# An antibody Fv against a LuxR-family regulator

A glutamate in a surface loop is the most distinctive residue of this site, ringed by side chains and backbone from the antibody's heavy chain. The target is a two-component transcriptional regulator of the LuxR family from Bacteroidota. All structures and binding outcomes described here come from prediction, and none has been measured.

Target sequence: MKRIIIADDHSFIRLGIIQILKDEYPTVEITEVGDGESLIKTVIQQDFDLVITDLEMPGRSGLDALVQIKLIKPSLPVLVLSIYTEELYAVRVLKAGASG

Starting Fv: VH: EVQLQESGPSLVKPSQTLSLTCSVTGDSITSFYWSWIRKFPGNKLEYMGYISGRGYTEYHPSLKSRISITRDTSKNQHYLQLSSVTTEDTATYYCANESLDYWGEGTLVTVSA VL: DIVLTQSPATLSVTPGDSVSLSCRASQSVYKMLHWYQQKSHESPRLLIKYTTQLDSGIPSRFSGSGSGTDFTLSINSVETEDFGMYFCQQSFEYPYTFGGGTKLEIK

Co-folded model of the target and the binder:
Amino acid sequence: MKRIIIADDHSFIRLGIIQILKDEYPTVEITEVGDGESLIKTVIQQDFDLVITDLEMPGRSGLDALVQIKLIKPSLPVLVLSIYTEELYAVRVLKAGASG
Amino acid sequence: EVQLQESGPSLVKPSQTLSLTCSVTGDSITSFYWSWIRKFPGNKLEYMGYISGRGYTEYHPSLKSRISITRDTSKNQHYLQLSSVTTEDTATYYCANESLDYWGEGTLVTVSA
Amino acid sequence: DIVLTQSPATLSVTPGDSVSLSCRASQSVYKMLHWYQQKSHESPRLLIKYTTQLDSGIPSRFSGSGSGTDFTLSINSVETEDFGMYFCQQSFEYPYTFGGGTKLEIK
């Protein structure tokens, strides 16, 4: 069973991602959080196979959350989603060393 | 290179609103989270709060009723307002980026009758 | 709030000495602990991020260690430009907090 955590404050995009994951992995367990602080605390407390995060969300940026997650759980894959200004966000993600 | 510069009055009377501007060059304020920090006499540092590129804010709980952080993206500036000040708000005020690795020069604000 | 307690409050040394500065957190901040230097009339300068990572341009005589609640900043062979205030800061949980500082001064 795949366990995935999704951090995104755009609810309709989150729903789309969840539907795609459920179609591909019907038994997937999905945890949703709406802010970066909740993302980090939940990743500390529970085991996941994948983190999906937006770069900008309430509480803490996804970029800062990515750095912290990699320090705590180095082998946990992190997929970063960018909806706006993709080139600018992609450059920042690459400089931070993100998986995505 | 990102650079930050605080500006505003250096003297504010008790019960008034302290208002400061942070001018950012070298990047767009819509791309980062931007922080305000103050340093009291006696070397105590306090993180006051932030504003994100999309306008999310979070404030130190002790300041929540008196603080406002806002922005003007057309001017690439963000602003600190602290209402109902007392002499205990006398401090050097800094703006900084999210990771606190870029700081402004700081501006001393004295609250005195 | 997570309280960071720095010790000693003041450390008097001769250039060339090696020193260690302590920061203790009231609860685990994992590795989300950072160190700053502040000289008189200057803004804080980031030295070490995430416990051990030297910031760009910081001399290798600075190093950091620790995890959880106990953290150390070490300066190998103090130089005259190193005198000033040193602060730790946690970024694990809002509100972010700073330690009370350690003053490094010439003996």
């Amino acid at each position: 069973m795949k366990r995935i955590i999704i951090a995104d404050d755009h609810s309709f995009i989150r729903l789309g991602i969840i539907q795609i994951l459920k179609d591909e992995y019907p038994t997937v367990e999905i945890t949703e959080v709406g802010d970066g602080e909740s993302l980090i605390k939940t990743v500390i407390q529970q085991d996941f196979d994948l983190v999906i995060t937006d770069l900008e969300m309430p509480g803490r940026s996804g970029l800062d959350a990515l750095v912290q997650i990699k320090l705590i759980k180095p082998s946990l894959p992190v997929l970063v989603l960018s909806i706006y200004t993709e080139e600018l966000y992609a450059v920042r993600v690459l400089k931070a060393g993100a998986s995505g | 290179e990102v650079q930050l510069q605080e500006s505003g009055p250096s003297l504010v009377k008790p019960s008034q609103t302290l208002s400061l501007t942070c001018s950012v060059t070298g990047d767009s304020i819509t791309s980062f989270y931007w922080s305000w920090i103050r340093k009291f006499p006696g070397n105590k540092l306090e993180y006051m709060g932030y504003i994100s590129g999309r306008g999310y804010t979070e404030y130190h709980p002790s300041l929540k009723s008196r603080i406002s952080i806002t922005r003007d993206t057309s001017k690439n500036q963000h602003y600190l307002q602290l209402s109902s000040v007392t002499t205990e708000d006398t401090a050097t005020y800094y703006c900084a980026n999210e990771s606190l690795d870029y700081w402004g020069e700081g501006t001393l604000v004295t609250v005195s009758a | 709030d997570i309280v960071l307690t720095q010790s000693p409050a003041t450390l008097s040394v001769t250039p060339g000495d090696s020193v260690s500065l302590s920061c203790r957190a009231s609860q685990s901040v994992y590795k989300m602990l950072h160190w700053y230097q502040q000289k008189s009339h200057e803004s804080p300068r980031l030295l070490i991020k995430y416990t051990t990572q030297l910031d760009s341009g910081i001399p290798s005589r600075f190093s950091g260690s620790g995890s959880g609640t106990d953290f150390t900043l070490s300066i190998n062979s103090v130089e005259t430009e190193d005198f000033g205030m040193y602060f730790c800061q946690q970024s694990f949980e809002y509100p972010y907090t700073f330690g009370g500082g350690t003053k490094l001064e010439i003996k």

Numbering runs sequentially along each chain. Binder residues are labelled VH or VL, and residues without a chain label belong to the target. Initially, VH covers the loop containing that glutamate, Glu56, with VH Arg54 forming salt bridges to Asp9, Asp54 and Glu56. VL lies against a helical face bearing Ile44, Gln68, Leu71 and Ile72. Each mutant is built on the running best and compared with it.

## The Glu56 loop and neighbouring helices

Summed up in a word, the prediction for VH Tyr56→Gln is worse, and by a wide margin. The tyrosine hydrogen-bonds to Asp9 and rests against Glu56, Met57 and Pro58, whereas the mutant cannot be placed reliably. Glutamine can form hydrogen bonds, but probably cannot replace the ring's broad packing surface.

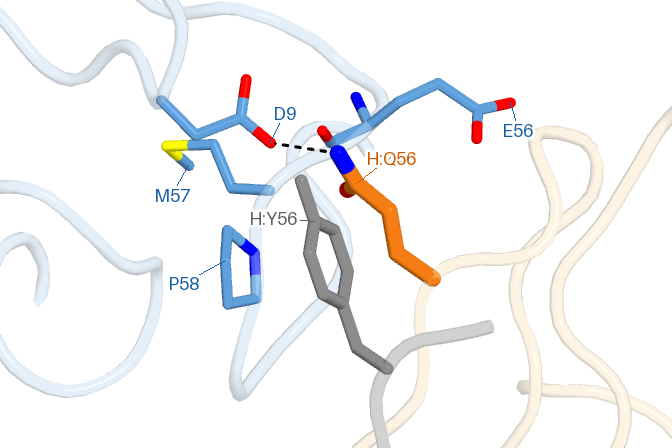
VH Tyr56→Gln, with the old side chain in gray, the new in orange, and target residues Asp9, Glu56, Met57 and Pro58 in blue. These views use one predicted model apiece and draw its polar contacts as dashes; a bond that most other predictions lack is treated as absent in the text.

In the VH Ser52→Thr mutant, the predicted hold on the target is much weaker. Serine hydrogen-bonds to Glu56. Threonine retains a hydroxyl yet yields no dependable complex, suggesting that its extra methyl group is hard to accommodate.

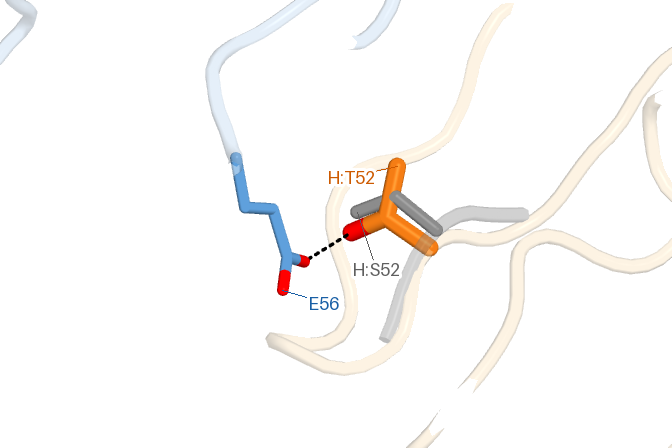
VH Ser52→Thr beside Glu56.

Compared with the running best, the binder carrying VL Phe92→Trp shows a large predicted loss of affinity. This CDR-L3 phenylalanine packs against Ile44 while its backbone bonds to Arg60. With tryptophan the binding mode becomes uncertain, perhaps because the larger ring does not fit.

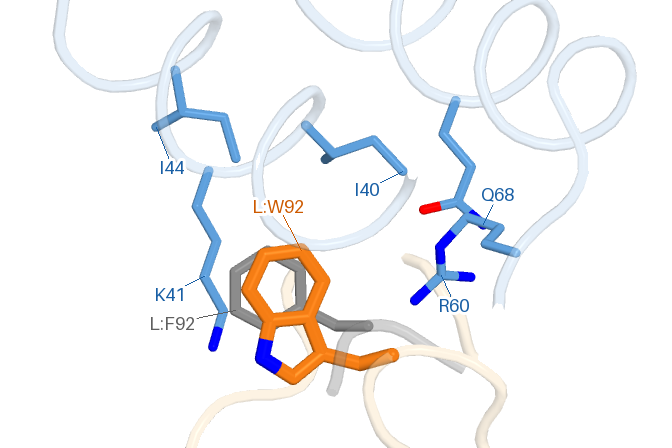
VL Phe92→Trp among Ile40, Lys41, Ile44, Arg60 and Gln68.

The model estimates that VH Ser52→Gly sharply diminishes binding. Glycine removes the hydroxyl that bonds to Glu56 and may loosen CDR-H2, and no credible arrangement emerges. Taken with threonine, this suggests that both size and chemistry matter here.

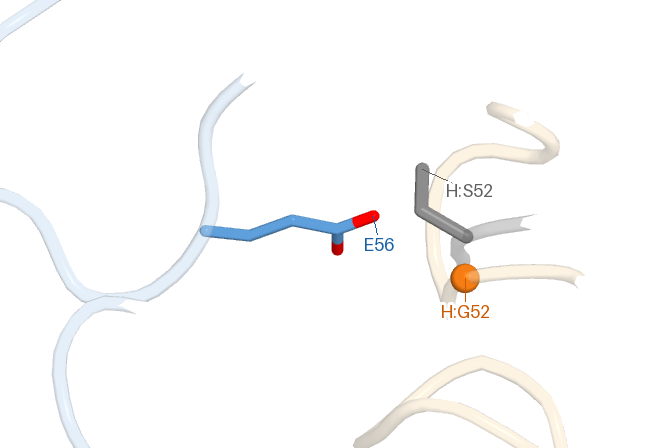
VH Ser52→Gly next to Glu56.

Against the running best, VH Tyr56→Gln + VH Glu98→His is predicted to make a far poorer binder, with no settled placement. The CDR-H3 glutamate bonds to the side chain and backbone of Ser61, though it lies near the like-charged Asp64. Since the glutamine swap is already damaging alone, the histidine's effect cannot be judged.

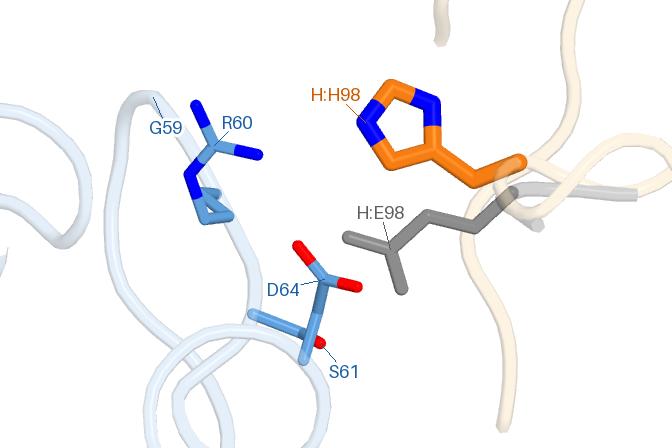
VH Glu98→His, laid onto the earlier design's pose, with Gly59, Arg60, Ser61 and Asp64.

With VL Met32→His, predicted binding comes out far weaker. The flexible CDR-L1 methionine lies against Gln68 and Ile72, and a rigid, polar ring plausibly suits that surface poorly. The mutant has no trustworthy pose, so the starting design remains the running best.

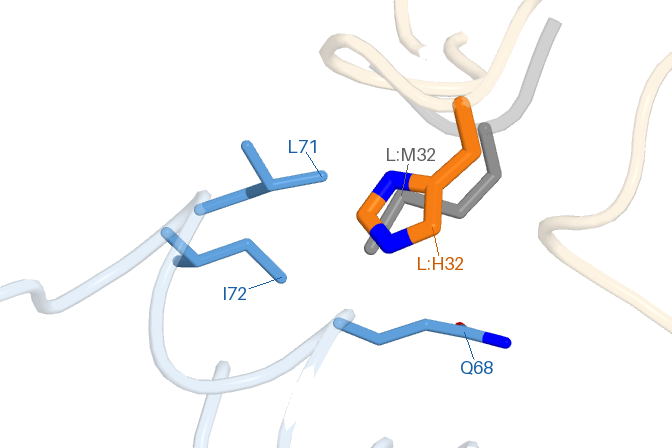
VL Met32→His facing Gln68, Leu71 and Ile72.

## Around Arg60 and Gln68

For VL Ser91→Asn, the one-word prediction is better. Both residues bond to Arg60 and Gln68 through their backbone, so direct contacts do not explain the gain. Nearby, VL Tyr30 picks up packing on Ile72 and VL Tyr50 loses its hydrogen bond to Asp64, which may reflect a small resettling of the light chain. This mutant becomes the running best.

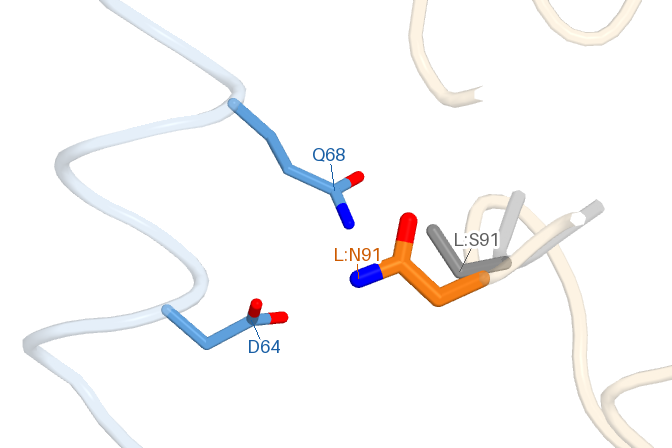
VL Ser91→Asn near Asp64 and Gln68.

In the VH Tyr50→Leu + VH Glu98→Phe mutant, the modelled grip is much weaker. The tyrosine packs on Gly59 and bonds to its backbone, while the glutamate bonds to Ser61. Neither hydrophobic replacement can supply those side-chain hydrogen bonds. The complex is left unresolved, and the loss cannot be divided between the swaps.

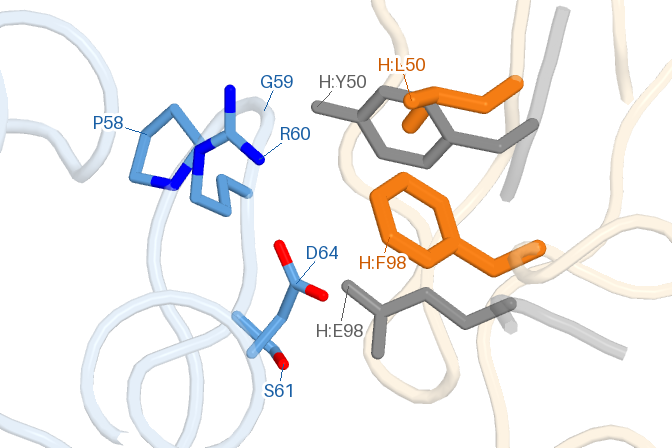
VH Tyr50→Leu + VH Glu98→Phe along Pro58, Gly59, Arg60, Ser61 and Asp64.

Relative to the running best, VL Tyr30→Trp + VL Tyr50→His shows essentially no change in predicted affinity. Tryptophan preserves the packing on Ile44 and Ile72, and histidine that on Val67 and Leu71, although VH Arg54 loses its salt bridge to Glu56. These positions appear to tolerate other rings, at least together. The pair is not carried forward.

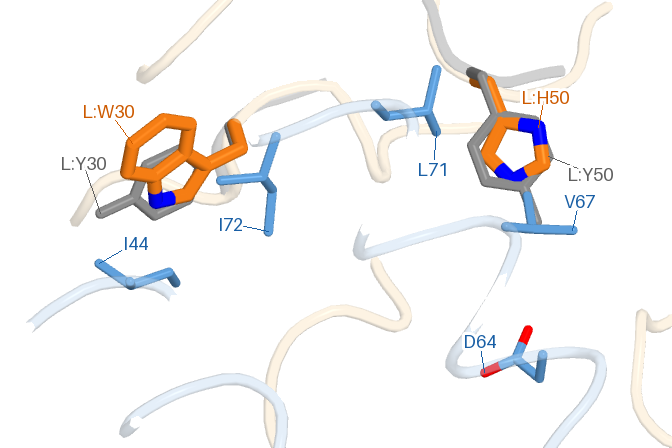
VL Tyr30→Trp + VL Tyr50→His against Ile44, Asp64, Val67, Leu71 and Ile72.

The model estimates that VL Phe92→Tyr diminishes binding. In the running best, phenylalanine touches both Ile40 and Ile44. Tyrosine keeps Ile44 and the backbone bond to Arg60 but loses Ile40. As with tryptophan, a larger and more polar ring seems ill suited to this hydrophobic spot.

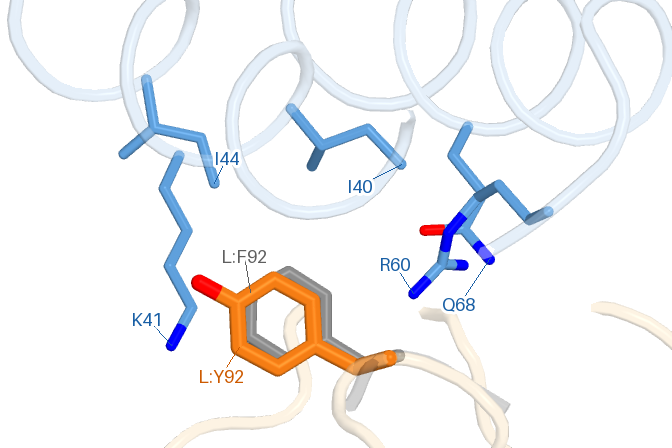
VL Phe92→Tyr with Ile40, Lys41, Ile44, Arg60 and Gln68.

## The heavy-chain loops and the Ile72 patch

VH Ser52→Lys is predicted to leave a far poorer binder than the running best. The serine only grazes Glu56 in the current model, and lysine might seem a natural partner for that acid. Yet no convincing complex forms, which again suggests limited room.

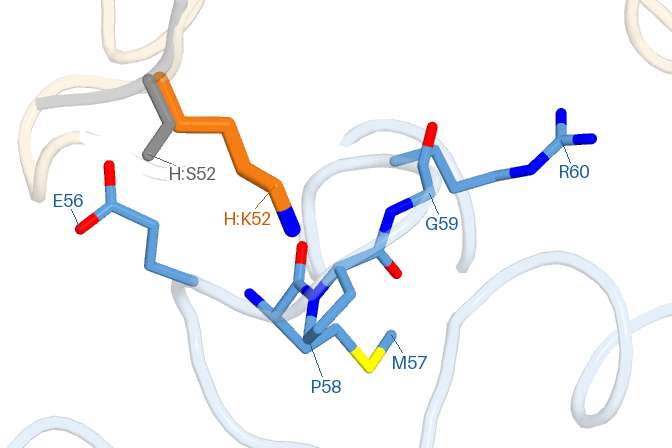
VH Ser52→Lys, laid onto the earlier design's pose, beside the loop from Glu56 to Arg60.

With VL Met32→Ser, computed binding comes out weaker. Methionine now packs against Gln68, Leu71 and Ile72. Serine gives this up for a hydrogen bond to Gln68, and VL Asn91 gains a bond to the same residue. The added polar contacts apparently do not repay the lost hydrophobic cover.

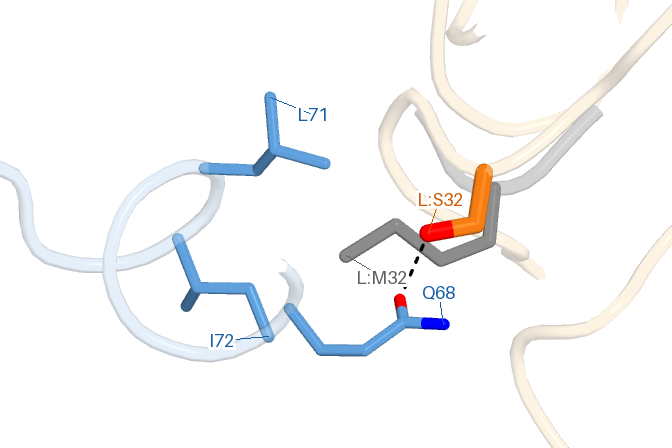
VL Met32→Ser opposite Gln68, Leu71 and Ile72.

In brief, the prediction for VH Tyr33→Ser + VH Tyr56→Asp is much worse, with no reliable docking. VH Tyr33 packs against Glu56, Arg60 and Ser61 and bonds to the Met57 backbone. The mutant removes both this ring and the one beside Asp9, while adding negative charge near an acidic surface. Any of these changes could contribute.

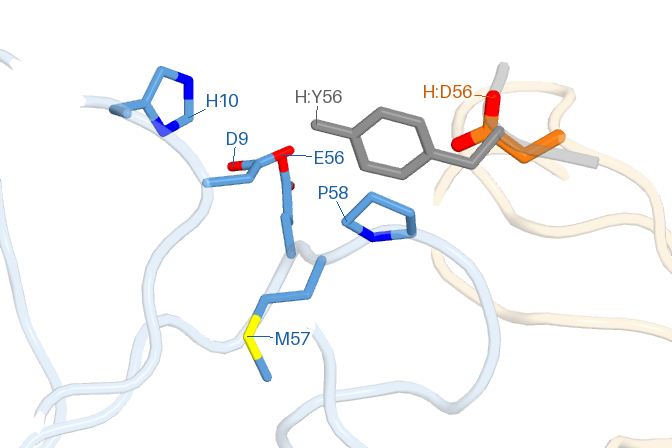
VH Tyr56→Asp near Asp9, His10, Glu56, Met57 and Pro58.

In the VH Ser31→Ala + VH Gly53→Tyr mutant, the predicted hold is stronger. VH position 31 makes no steady target contact before or after, and VH position 53 keeps its backbone bond to Glu56. The new contact is between VH Phe32 and Leu55, so the benefit may come indirectly from loop positioning. Neither swap can be credited alone, and both enter the running best.

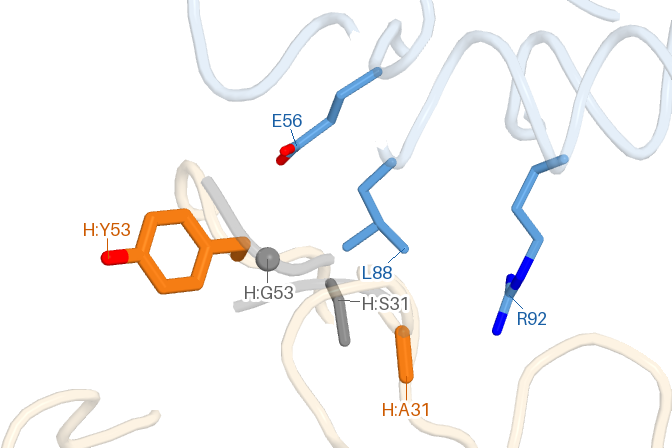
VH Ser31→Ala + VH Gly53→Tyr with Glu56, Leu88 and Arg92.

## The Glu37 edge and both sides of the interface

Compared with the running best, the binder carrying VL Tyr94→Leu shows a predicted gain in affinity. The tyrosine has only marginal contact with Glu37 at this stage. Leucine packs against Glu37 and Gly59 and bonds to Glu37 through its backbone, while VL Phe92 regains contact with Ile40. The smaller side chain probably lets CDR-L3 sit closer, and the swap is carried forward.

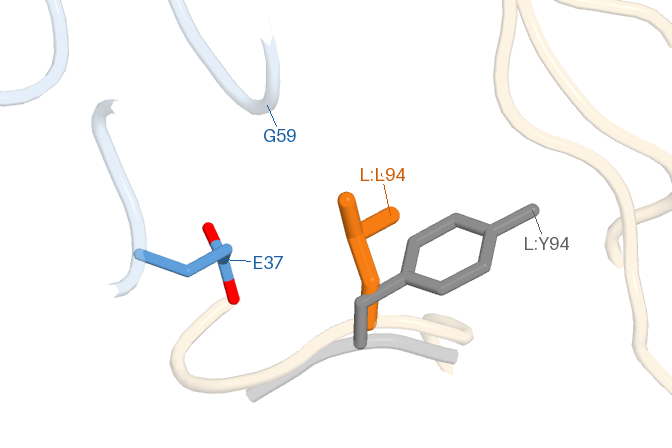
VL Tyr94→Leu beside Glu37 and Gly59.

The model estimates that VH Ser52→Asp + VL Met32→Val greatly diminishes binding, and it finds no firm pose. Aspartate puts a negative charge where serine bonds to and packs against Glu56. Valine may be too short to span Gln68, Leu71 and Ile72 as methionine does. Their separate effects are unknown.

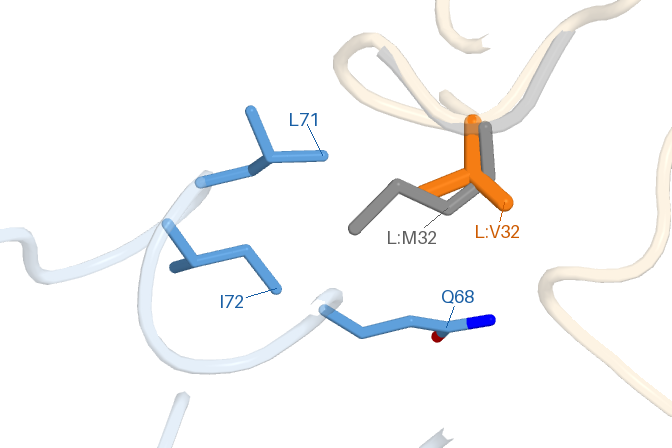
VL Met32→Val, laid onto the earlier design's pose, with Gln68, Leu71 and Ile72.

Against the running best, VL Met32→Gln is predicted to make a poorer binder. Glutamine approaches methionine in length and still packs on Gln68, but it loses Leu71 and Ile72. VL Tyr50 recovers its bond to Asp64 without making up the difference. The position therefore seems to need hydrophobicity as well as reach.

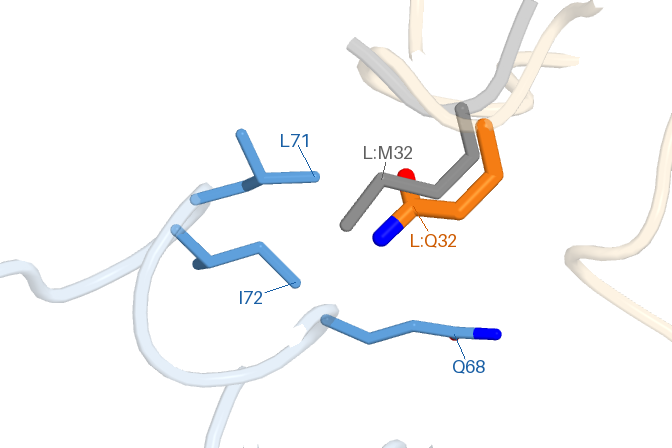
VL Met32→Gln against Gln68, Leu71 and Ile72.

With VH Tyr56→Asn + VL Asn91→Ser, predicted binding comes out far weaker. The new asparagine merely brushes Asp9, Glu56, Met57 and Pro58, where tyrosine packed and bonded to Asp9. The restored serine keeps the backbone bonds to Arg60 and Gln68. Elsewhere, VH Glu98 and VL Tyr50 gain contacts with Asp64, while VL Tyr30 loses Ile72 and VL Leu94 loses its packing on Glu37. Earlier single mutants suggest that both swaps contribute.

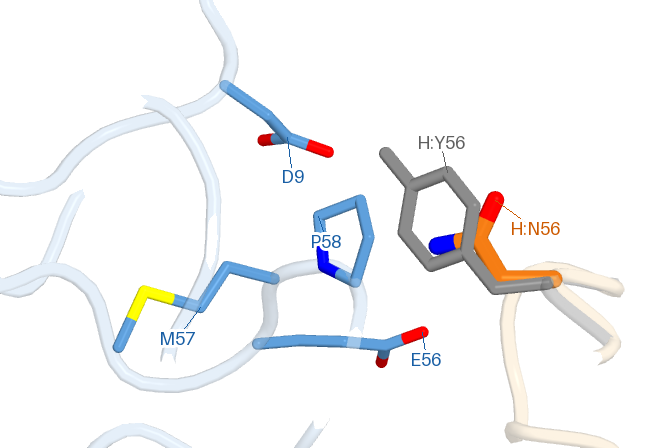
VH Tyr56→Asn, with the old binder laid onto the new pose, beside Asp9, Glu56, Met57 and Pro58.

## The complete interface

The overall best design carries VH Ser31→Ala + VH Gly53→Tyr + VL Ser91→Asn + VL Tyr94→Leu. It is predicted to bind far better than the starting Fv, with a confidently modelled interface.

Final Fv: VH: EVQLQESGPSLVKPSQTLSLTCSVTGDSITAFYWSWIRKFPGNKLEYMGYISYRGYTEYHPSLKSRISITRDTSKNQHYLQLSSVTTEDTATYYCANESLDYWGEGTLVTVSA VL: DIVLTQSPATLSVTPGDSVSLSCRASQSVYKMLHWYQQKSHESPRLLIKYTTQLDSGIPSRFSGSGSGTDFTLSINSVETEDFGMYFCQQNFELPYTFGGGTKLEIK

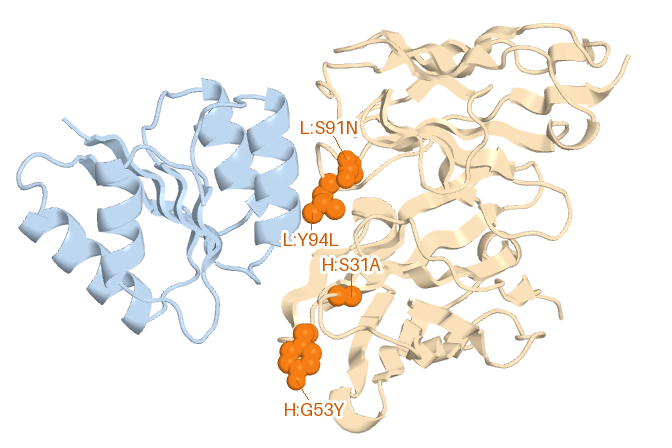
The whole final complex, with the target in pale blue, the binder in pale orange and side chains that differ from the start as orange spheres.

Along the Glu56 loop, the predictions favor tyrosine at VH 56 for combined packing and hydrogen bonding, and a small serine at VH 52. VH Tyr33, VH Tyr50 and VH Glu98 also bond to this loop, but were swapped only in combinations. VH Arg54, never swapped, complements Asp9 and Asp54. VH Ala31 and VH Tyr53 are favored as a pair.

On the helical face, the predictions favor a long, flexible hydrophobic side chain at VL 32, phenylalanine at VL 92, asparagine at VL 91 and leucine at VL 94, with some latitude among rings at VL 30 and VL 50. They argue against resizing VH Ser52, replacing VH Tyr56 with a smaller polar residue, enlarging VL Phe92, or trading the packing on Leu71 and Ile72 for extra hydrogen bonds.